Minibinder variants against an HTH asnC-type domain-containing protein

The target was the HTH asnC-type domain-containing protein from Candidatus Thermoplasmatota.

Target sequence: MKIDNINKQILFLLQKDARVTYKEIASELKRSETTIRDRIKAMERVGIIQGYTALIDKTALGLNFFAMIFANPISSLDLDSITEKLKKVKNVLRVYQISGNKRLAIFMVAQSYKELKEIIRLQLLPLGLKDEEIVSVLEADREFISPLEIP

Starting minibinder: GRKIDPEVEELLMRYLDADEEDYEILFQSERDIRTFKDLLERALATDDEEEKNALLLRAFEIYIAALNAPNQ

Computed backbone of the complex, before any changes:
């Protein structure tokens, strides 16, 4: 699906506040609610809009330990399969397959360093990981992505 | 026969002390969990190295099938 100017404007408004209603978008863009709804539903269906979420302060929830875990798969295991199972691990926020000496970057939060190490030992390594390196995040200066400029 | 890799043996043995939550990350079936655990417990219990290796290879087959199965 090519992103036309109307869809770009819809995406701009949604990135400012995802709680904006079809009625509000329709009024702003001088279109019918039906047109806006149909366009948003289409973008959702094809995966241009992947979802909506609340941005939550992890520290307010007592999740004071944010870390990146770099690791390799045990050589006989399928990396894509490991990555898919990592999505089921509680406290795992992001998983990236990366280039370099380590093949995975796993972003995690925990209430304590002890809890973080237990999750790694009991839930990550049993999925077939080795050579793990834990890198603590000391400051998160831009934790949430900046709004995308749509080309 | 084929001898199990030491890294794979270590990997499999991690499940002997695992919580139910740890099994559910990998397995979607209680039957598979039970079969997998039985094989590992039998592997730990035997003094016969050939029997132990065979049990671990069977457990690894179940592990691989679970790892490669799509999430539900």

All structures and mutation effects described here were inferred from computational predictions, not measured.

Variant 1. In our computational screen, N71D was predicted to weaken binding greatly. The binder's loop residue N71 had hydrogen-bonded to target K85 and the E84 backbone while resting against E84 and K88. Aspartate gave no reliable pose, possibly because it cannot donate a hydrogen bond and brings negative charge near E84. The starting design remained the incumbent.

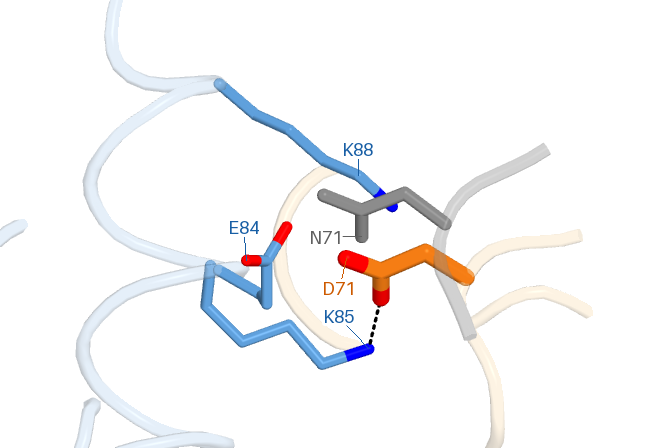
N71D beside target E84, K85 and K88, with the old side chain in gray, the new one in orange and target residues in blue. Throughout, dashed lines are the polar contacts of just the one model drawn; some don't hold up in repeat predictions, and the text doesn't count them.

Variant 2. Benchmarked against the incumbent, V8I ranked far lower for predicted binding. V8, in binder helix 1, had only grazed target I74 and S76, yet the isoleucine variant could not be placed with confidence. These marginal contacts did not explain so large a loss.

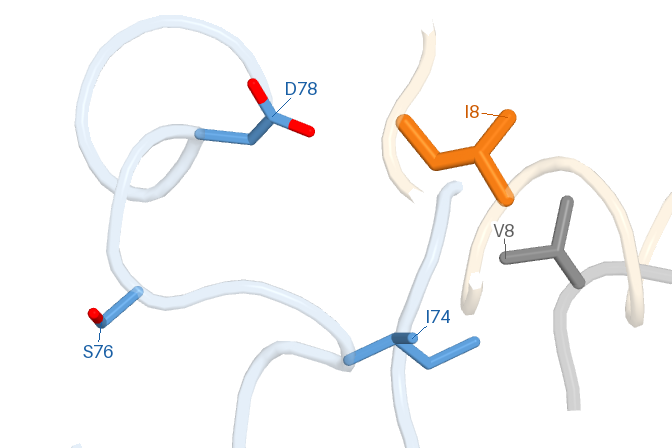
V8I with target I74, S76 and D78.

Variant 3. Relative to the incumbent, Y15W strengthened the modelled association and was carried forward. Like tyrosine, tryptophan at this helix 1 position lay against target P126 and hydrogen-bonded to its backbone. Binder L26 also gained contact with target K85. The broader indole may have covered the proline better while still supplying a donor.

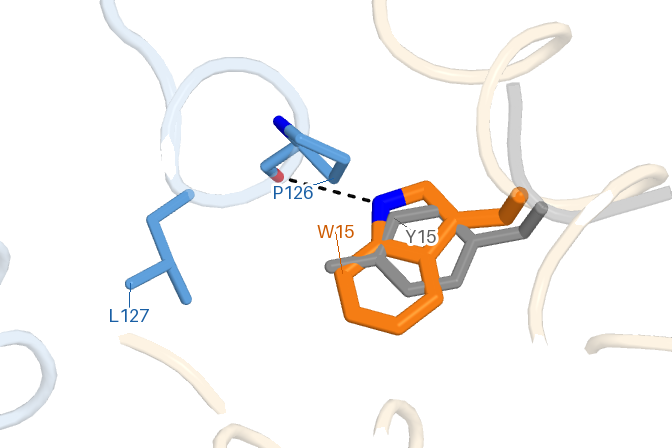
Y15W with target P126 and L127.

Variant 4. In this binder, L26E sharply reduced predicted binding. L26, in helix 2, had packed against target K85 and L127, and glutamate left no dependable pose. A carboxylate was probably costly to bury beside L127, even with a lysine nearby.

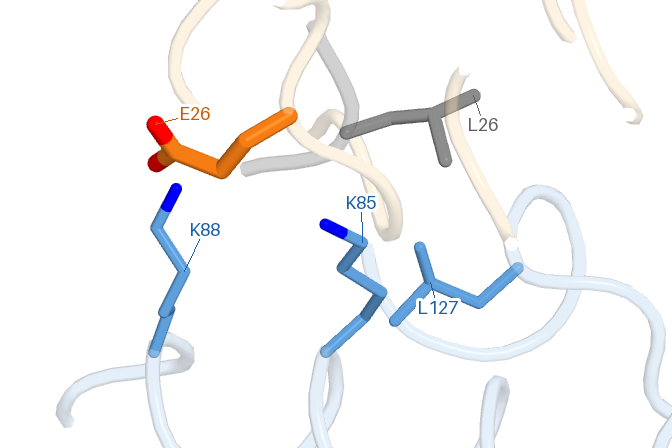
L26E laid onto the earlier design's pose, with target K85, K88 and L127.

Variant 5. The computed effect of N71L was to weaken binding severely. The loop asparagine had hydrogen-bonded to target K85 and the E84 backbone and touched K88. Leucine, similar in size but nonpolar, yielded no convincing complex, suggesting that this incumbent relied on the amide's polar contacts.

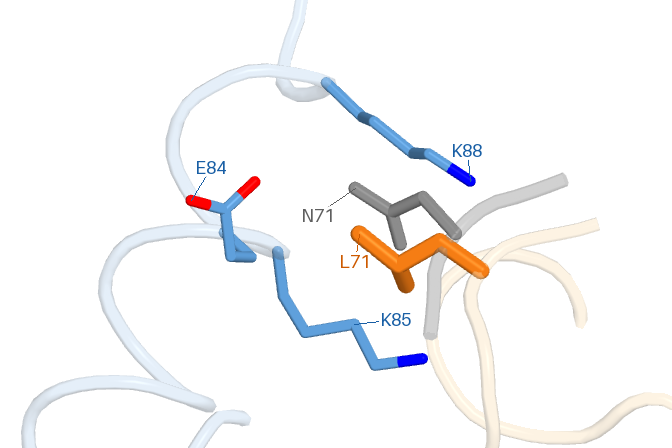
N71L with target E84, K85 and K88.

Variant 6. In our screen, D22A was predicted to strengthen binding, and it joined the incumbent. This helix 2 position traded a hydrogen bond to target Q123 for packing against it. Binder R14 gained hydrogen bonds to the target backbone at L125 and L129, and binder A18 reached P126, although binder E24, I25 and N71 lost contacts. A small, uncharged side chain may have let the helices settle more favorably.

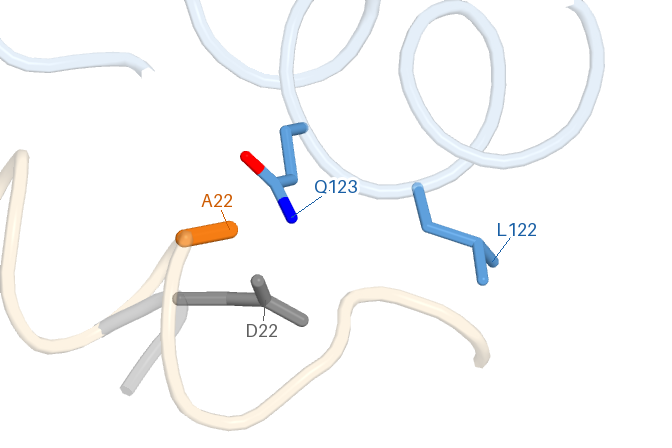
D22A with target L122 and Q123.

Variant 7. Against the incumbent, Y63F ranked lower for predicted binding. The helix 4 ring still met target L77, but without its hydroxyl it lost the hydrogen bonds to the backbone of P126, L127 and G128. Binder R14 and A18 also lost contacts, and binder D17 lost its salt bridge to target R121, so the cost may have extended beyond the hydroxyl itself.

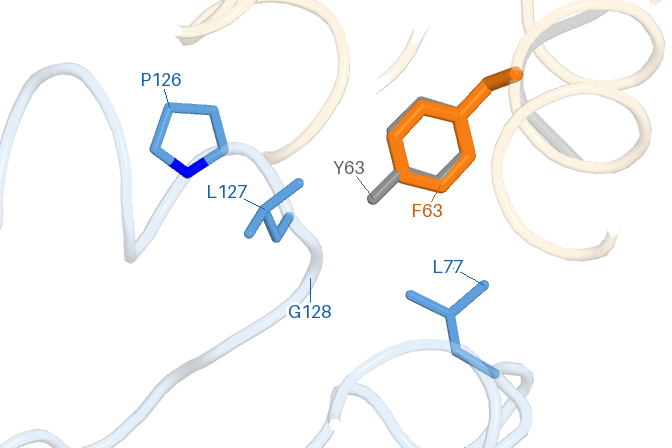
Y63F with target L77, P126, L127 and G128.

Variant 8. Relative to the incumbent, A18L/E21Y/E24R strengthened the predicted association, and all three mutations were kept. In the binder loop, L18 reached target L122 as well as P126. In helix 2, Y21 replaced a salt bridge to target K90 with packing and stayed against Q123, while R24 made a backbone hydrogen bond to K88, which E24 had only brushed. Added nonpolar contact plausibly outweighed the loss of binder R14's hydrogen bonds and D17's salt bridge, but no mutation could be credited individually.

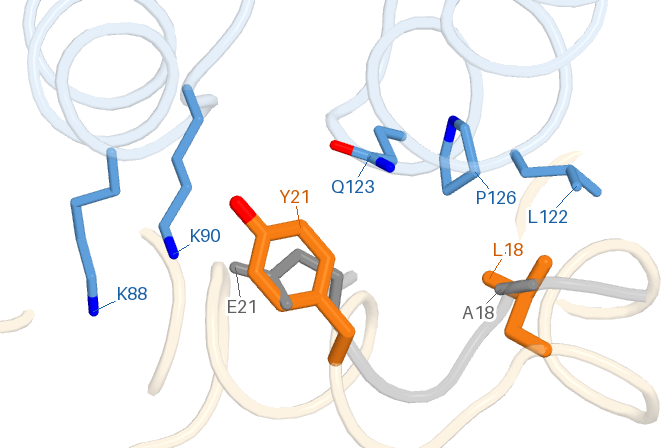
E21Y and A18L with target K88, K90, L122, Q123 and P126.

Variant 9. In this binder, R24I/I25E/F60Q greatly reduced computed binding. R24 and I25 had made backbone hydrogen bonds to target K88, I25 had nestled against V89, Q123 and L127, and binder F60 in helix 4 had covered target L77. None of the replacements held a stable contact. Making two hydrophobic positions polar was a likely cause, although the mutations were not separated.

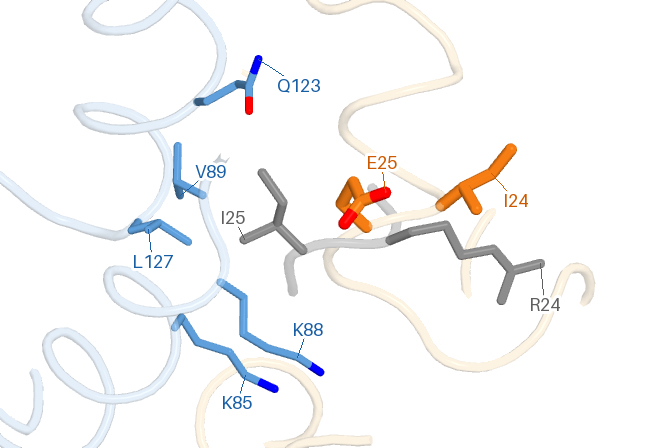
I25E and R24I with target K85, K88, V89, Q123 and L127.

Variant 10. The predicted effect of Y21E was to leave binding about as it was, and Y21 stayed. Glutamate only skimmed target K90 and Q123, where tyrosine had packed. This reversion suggested that the gain in variant 8 came mainly from A18L, E24R or both.

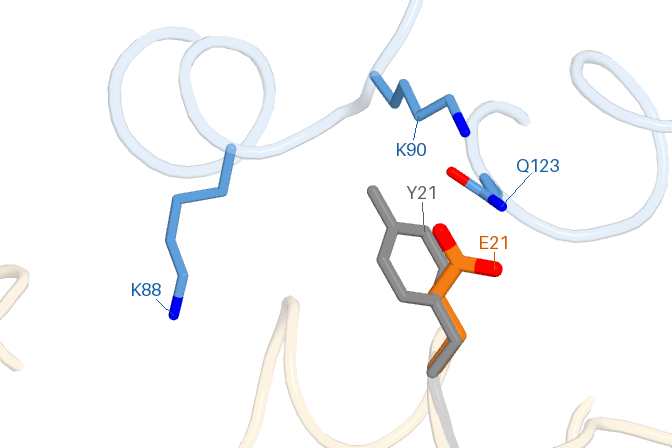
Y21E with target K88, K90 and Q123.

Variant 11. In our screen, L11Y/R14F/L26D was predicted to weaken binding drastically. In helix 1, L11 had fitted against target I74, P126 and G128, and R14 against target L125. Binder L26 had met target K85 and L127. No trustworthy pose emerged. The acid at position 26 echoed L26E and might have sufficed, leaving the other two mutations' effects unresolved.

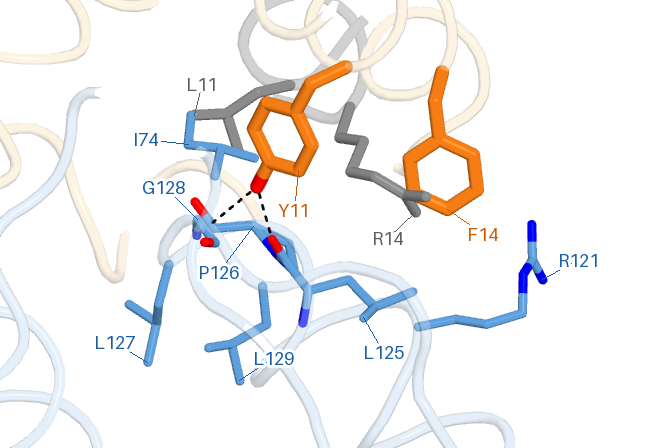
L11Y and R14F with target I74, R121 and L125 through L129.

Variant 12. Benchmarked against the incumbent, L18F ranked lower for modelled binding. Phenylalanine retained the loop's contacts with target L122 and P126, and binder A22 gained one with P126, but binder L26 came away from target K85 and L127. The bulkier ring may have shifted helix 2.

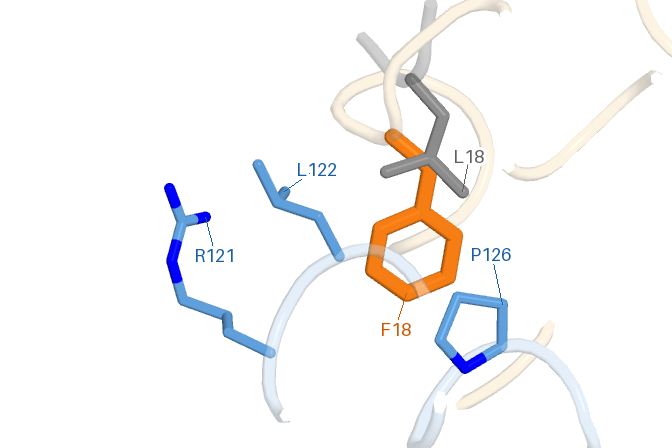
L18F with target R121, L122 and P126.

Variant 13. Relative to the incumbent, A66Y scarcely altered the predicted association and was not kept. This helix 4 position hydrogen-bonded to target K85 through its backbone both before and after, which probably made the side chain unimportant.

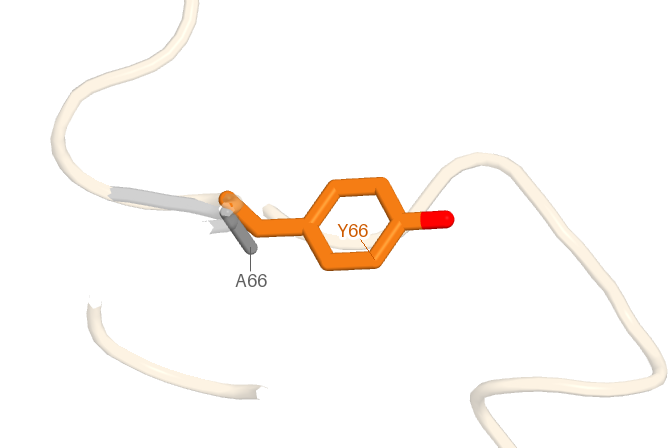
A66Y, with no target residue near enough to be drawn.

Variant 14. In this binder, L26P/Y63R/L67F reduced expected binding by a wide margin. L26 had contacted target K85 and L127, Y63 had engaged target L77 and the P126 to G128 backbone, and L67 in helix 4 had lain against target L77, S81 and I82. The complex could not be modelled reliably. Proline may have distorted helix 2, and the added charge or bulk on helix 4 may have fitted poorly, but their shares were unknown.

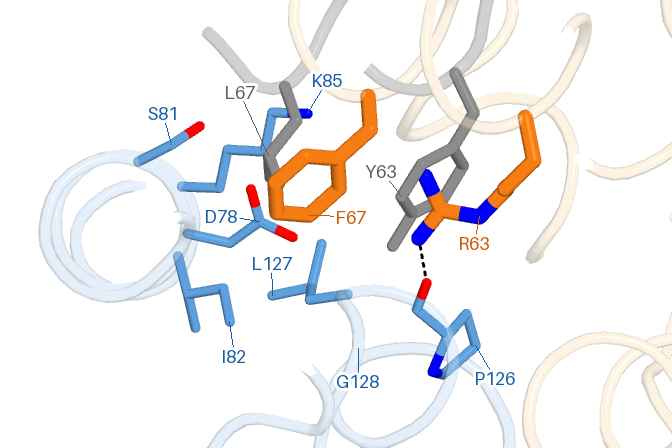
L67F and Y63R with target D78, S81, I82, K85 and P126 through G128.

Variant 15. Tried again on the current incumbent, Y63F left predicted binding essentially as it was, and Y63 stayed. Phenylalanine again lost the hydrogen bonds to the target backbone, but now touched L127 as well as L77. Unlike in variant 7, no contacts were lost elsewhere, suggesting that the hydroxyl's value depended on the surrounding binder.

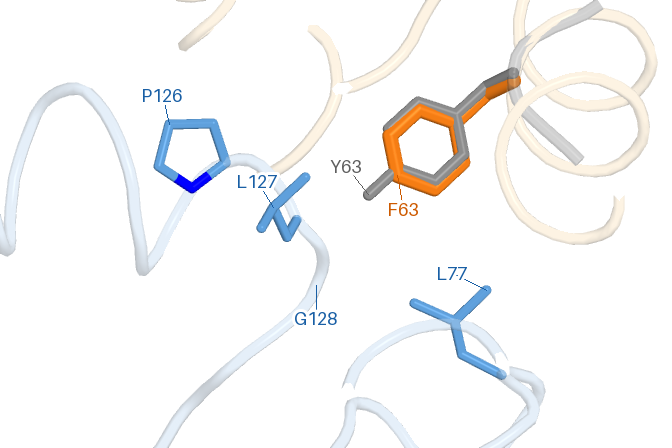
Y63F with target L77, P126, L127 and G128.

Variant 16. In our screen, N71Y was predicted to leave binding roughly unchanged and was not adopted. Tyrosine gave up asparagine's hydrogen bonds and lay against target K85 and K88, while binder R24, I25 and L26 lost contacts. Ring packing along the lysines may have compensated in a way that aspartate and leucine could not, or this later incumbent may have depended less on N71.

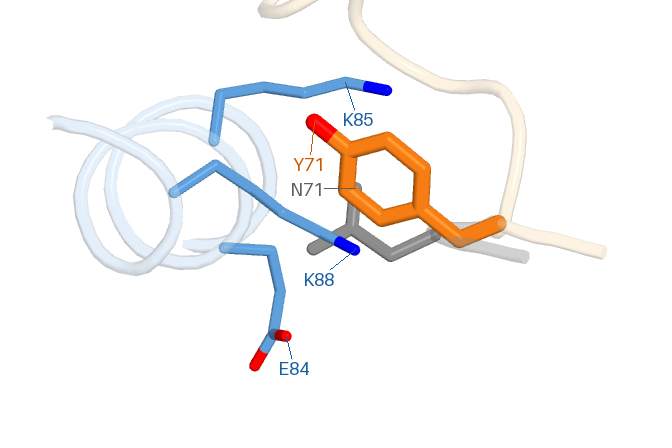
N71Y with target E84, K85 and K88.

Variant 17. Against the incumbent, A66L ranked about equally for predicted binding, so alanine was retained. Leucine only grazed target K85, and the backbone hydrogen bond was gone. Together with A66Y, this pointed to a tolerant position at the edge of the interface.

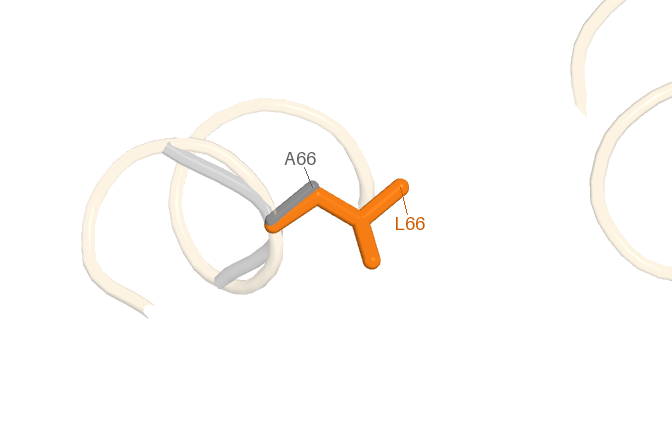
A66L, with no target residue near enough to be drawn.

The best design overall was variant 8, carrying Y15W/A18L/E21Y/D22A/E24R. It ranked far above the starting design for predicted binding, and its interface was modelled with confidence.

Final sequence: GRKIDPEVEELLMRWLDLDEYAYRILFQSERDIRTFKDLLERALATDDEEEKNALLLRAFEIYIAALNAPNQ

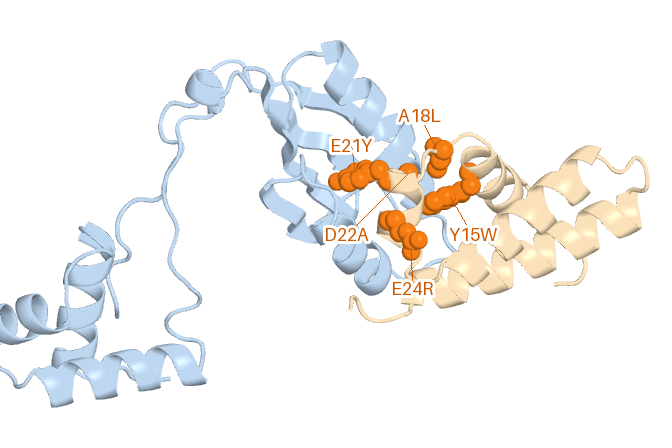
The whole final complex, with the target in pale blue, the binder in pale orange and side chains that differ from the start as orange spheres.

The predictions favored a binder that covered the target's L122 to G128 stretch with nonpolar side chains and offered hydrogen bonds to its backbone. Binder L11, W15 and L18 gathered around target P126, with tryptophan preferred to tyrosine at 15 and leucine to phenylalanine at 18. Nearby, alanine was preferred to aspartate at 22. Aliphatic I25 and L26 met target L127, while hydrophobic F60, Y63 and L67 covered target L77, although several of these positions were changed only in combination. At 63, tyrosine was the safer aromatic across backgrounds. Polar contacts completed the site, including binder E7 with target K130, N68 with target S81, and N71 with target E84 and K85.

The predictions tolerated glutamate at binder position 21, larger residues at 66 and, in the final background, tyrosine at 71. They disfavored an acid at 26, isoleucine in place of V8, and aspartate or leucine at 71 where tested, as well as combinations that put charged or polar residues, or proline, into the hydrophobic contact surface.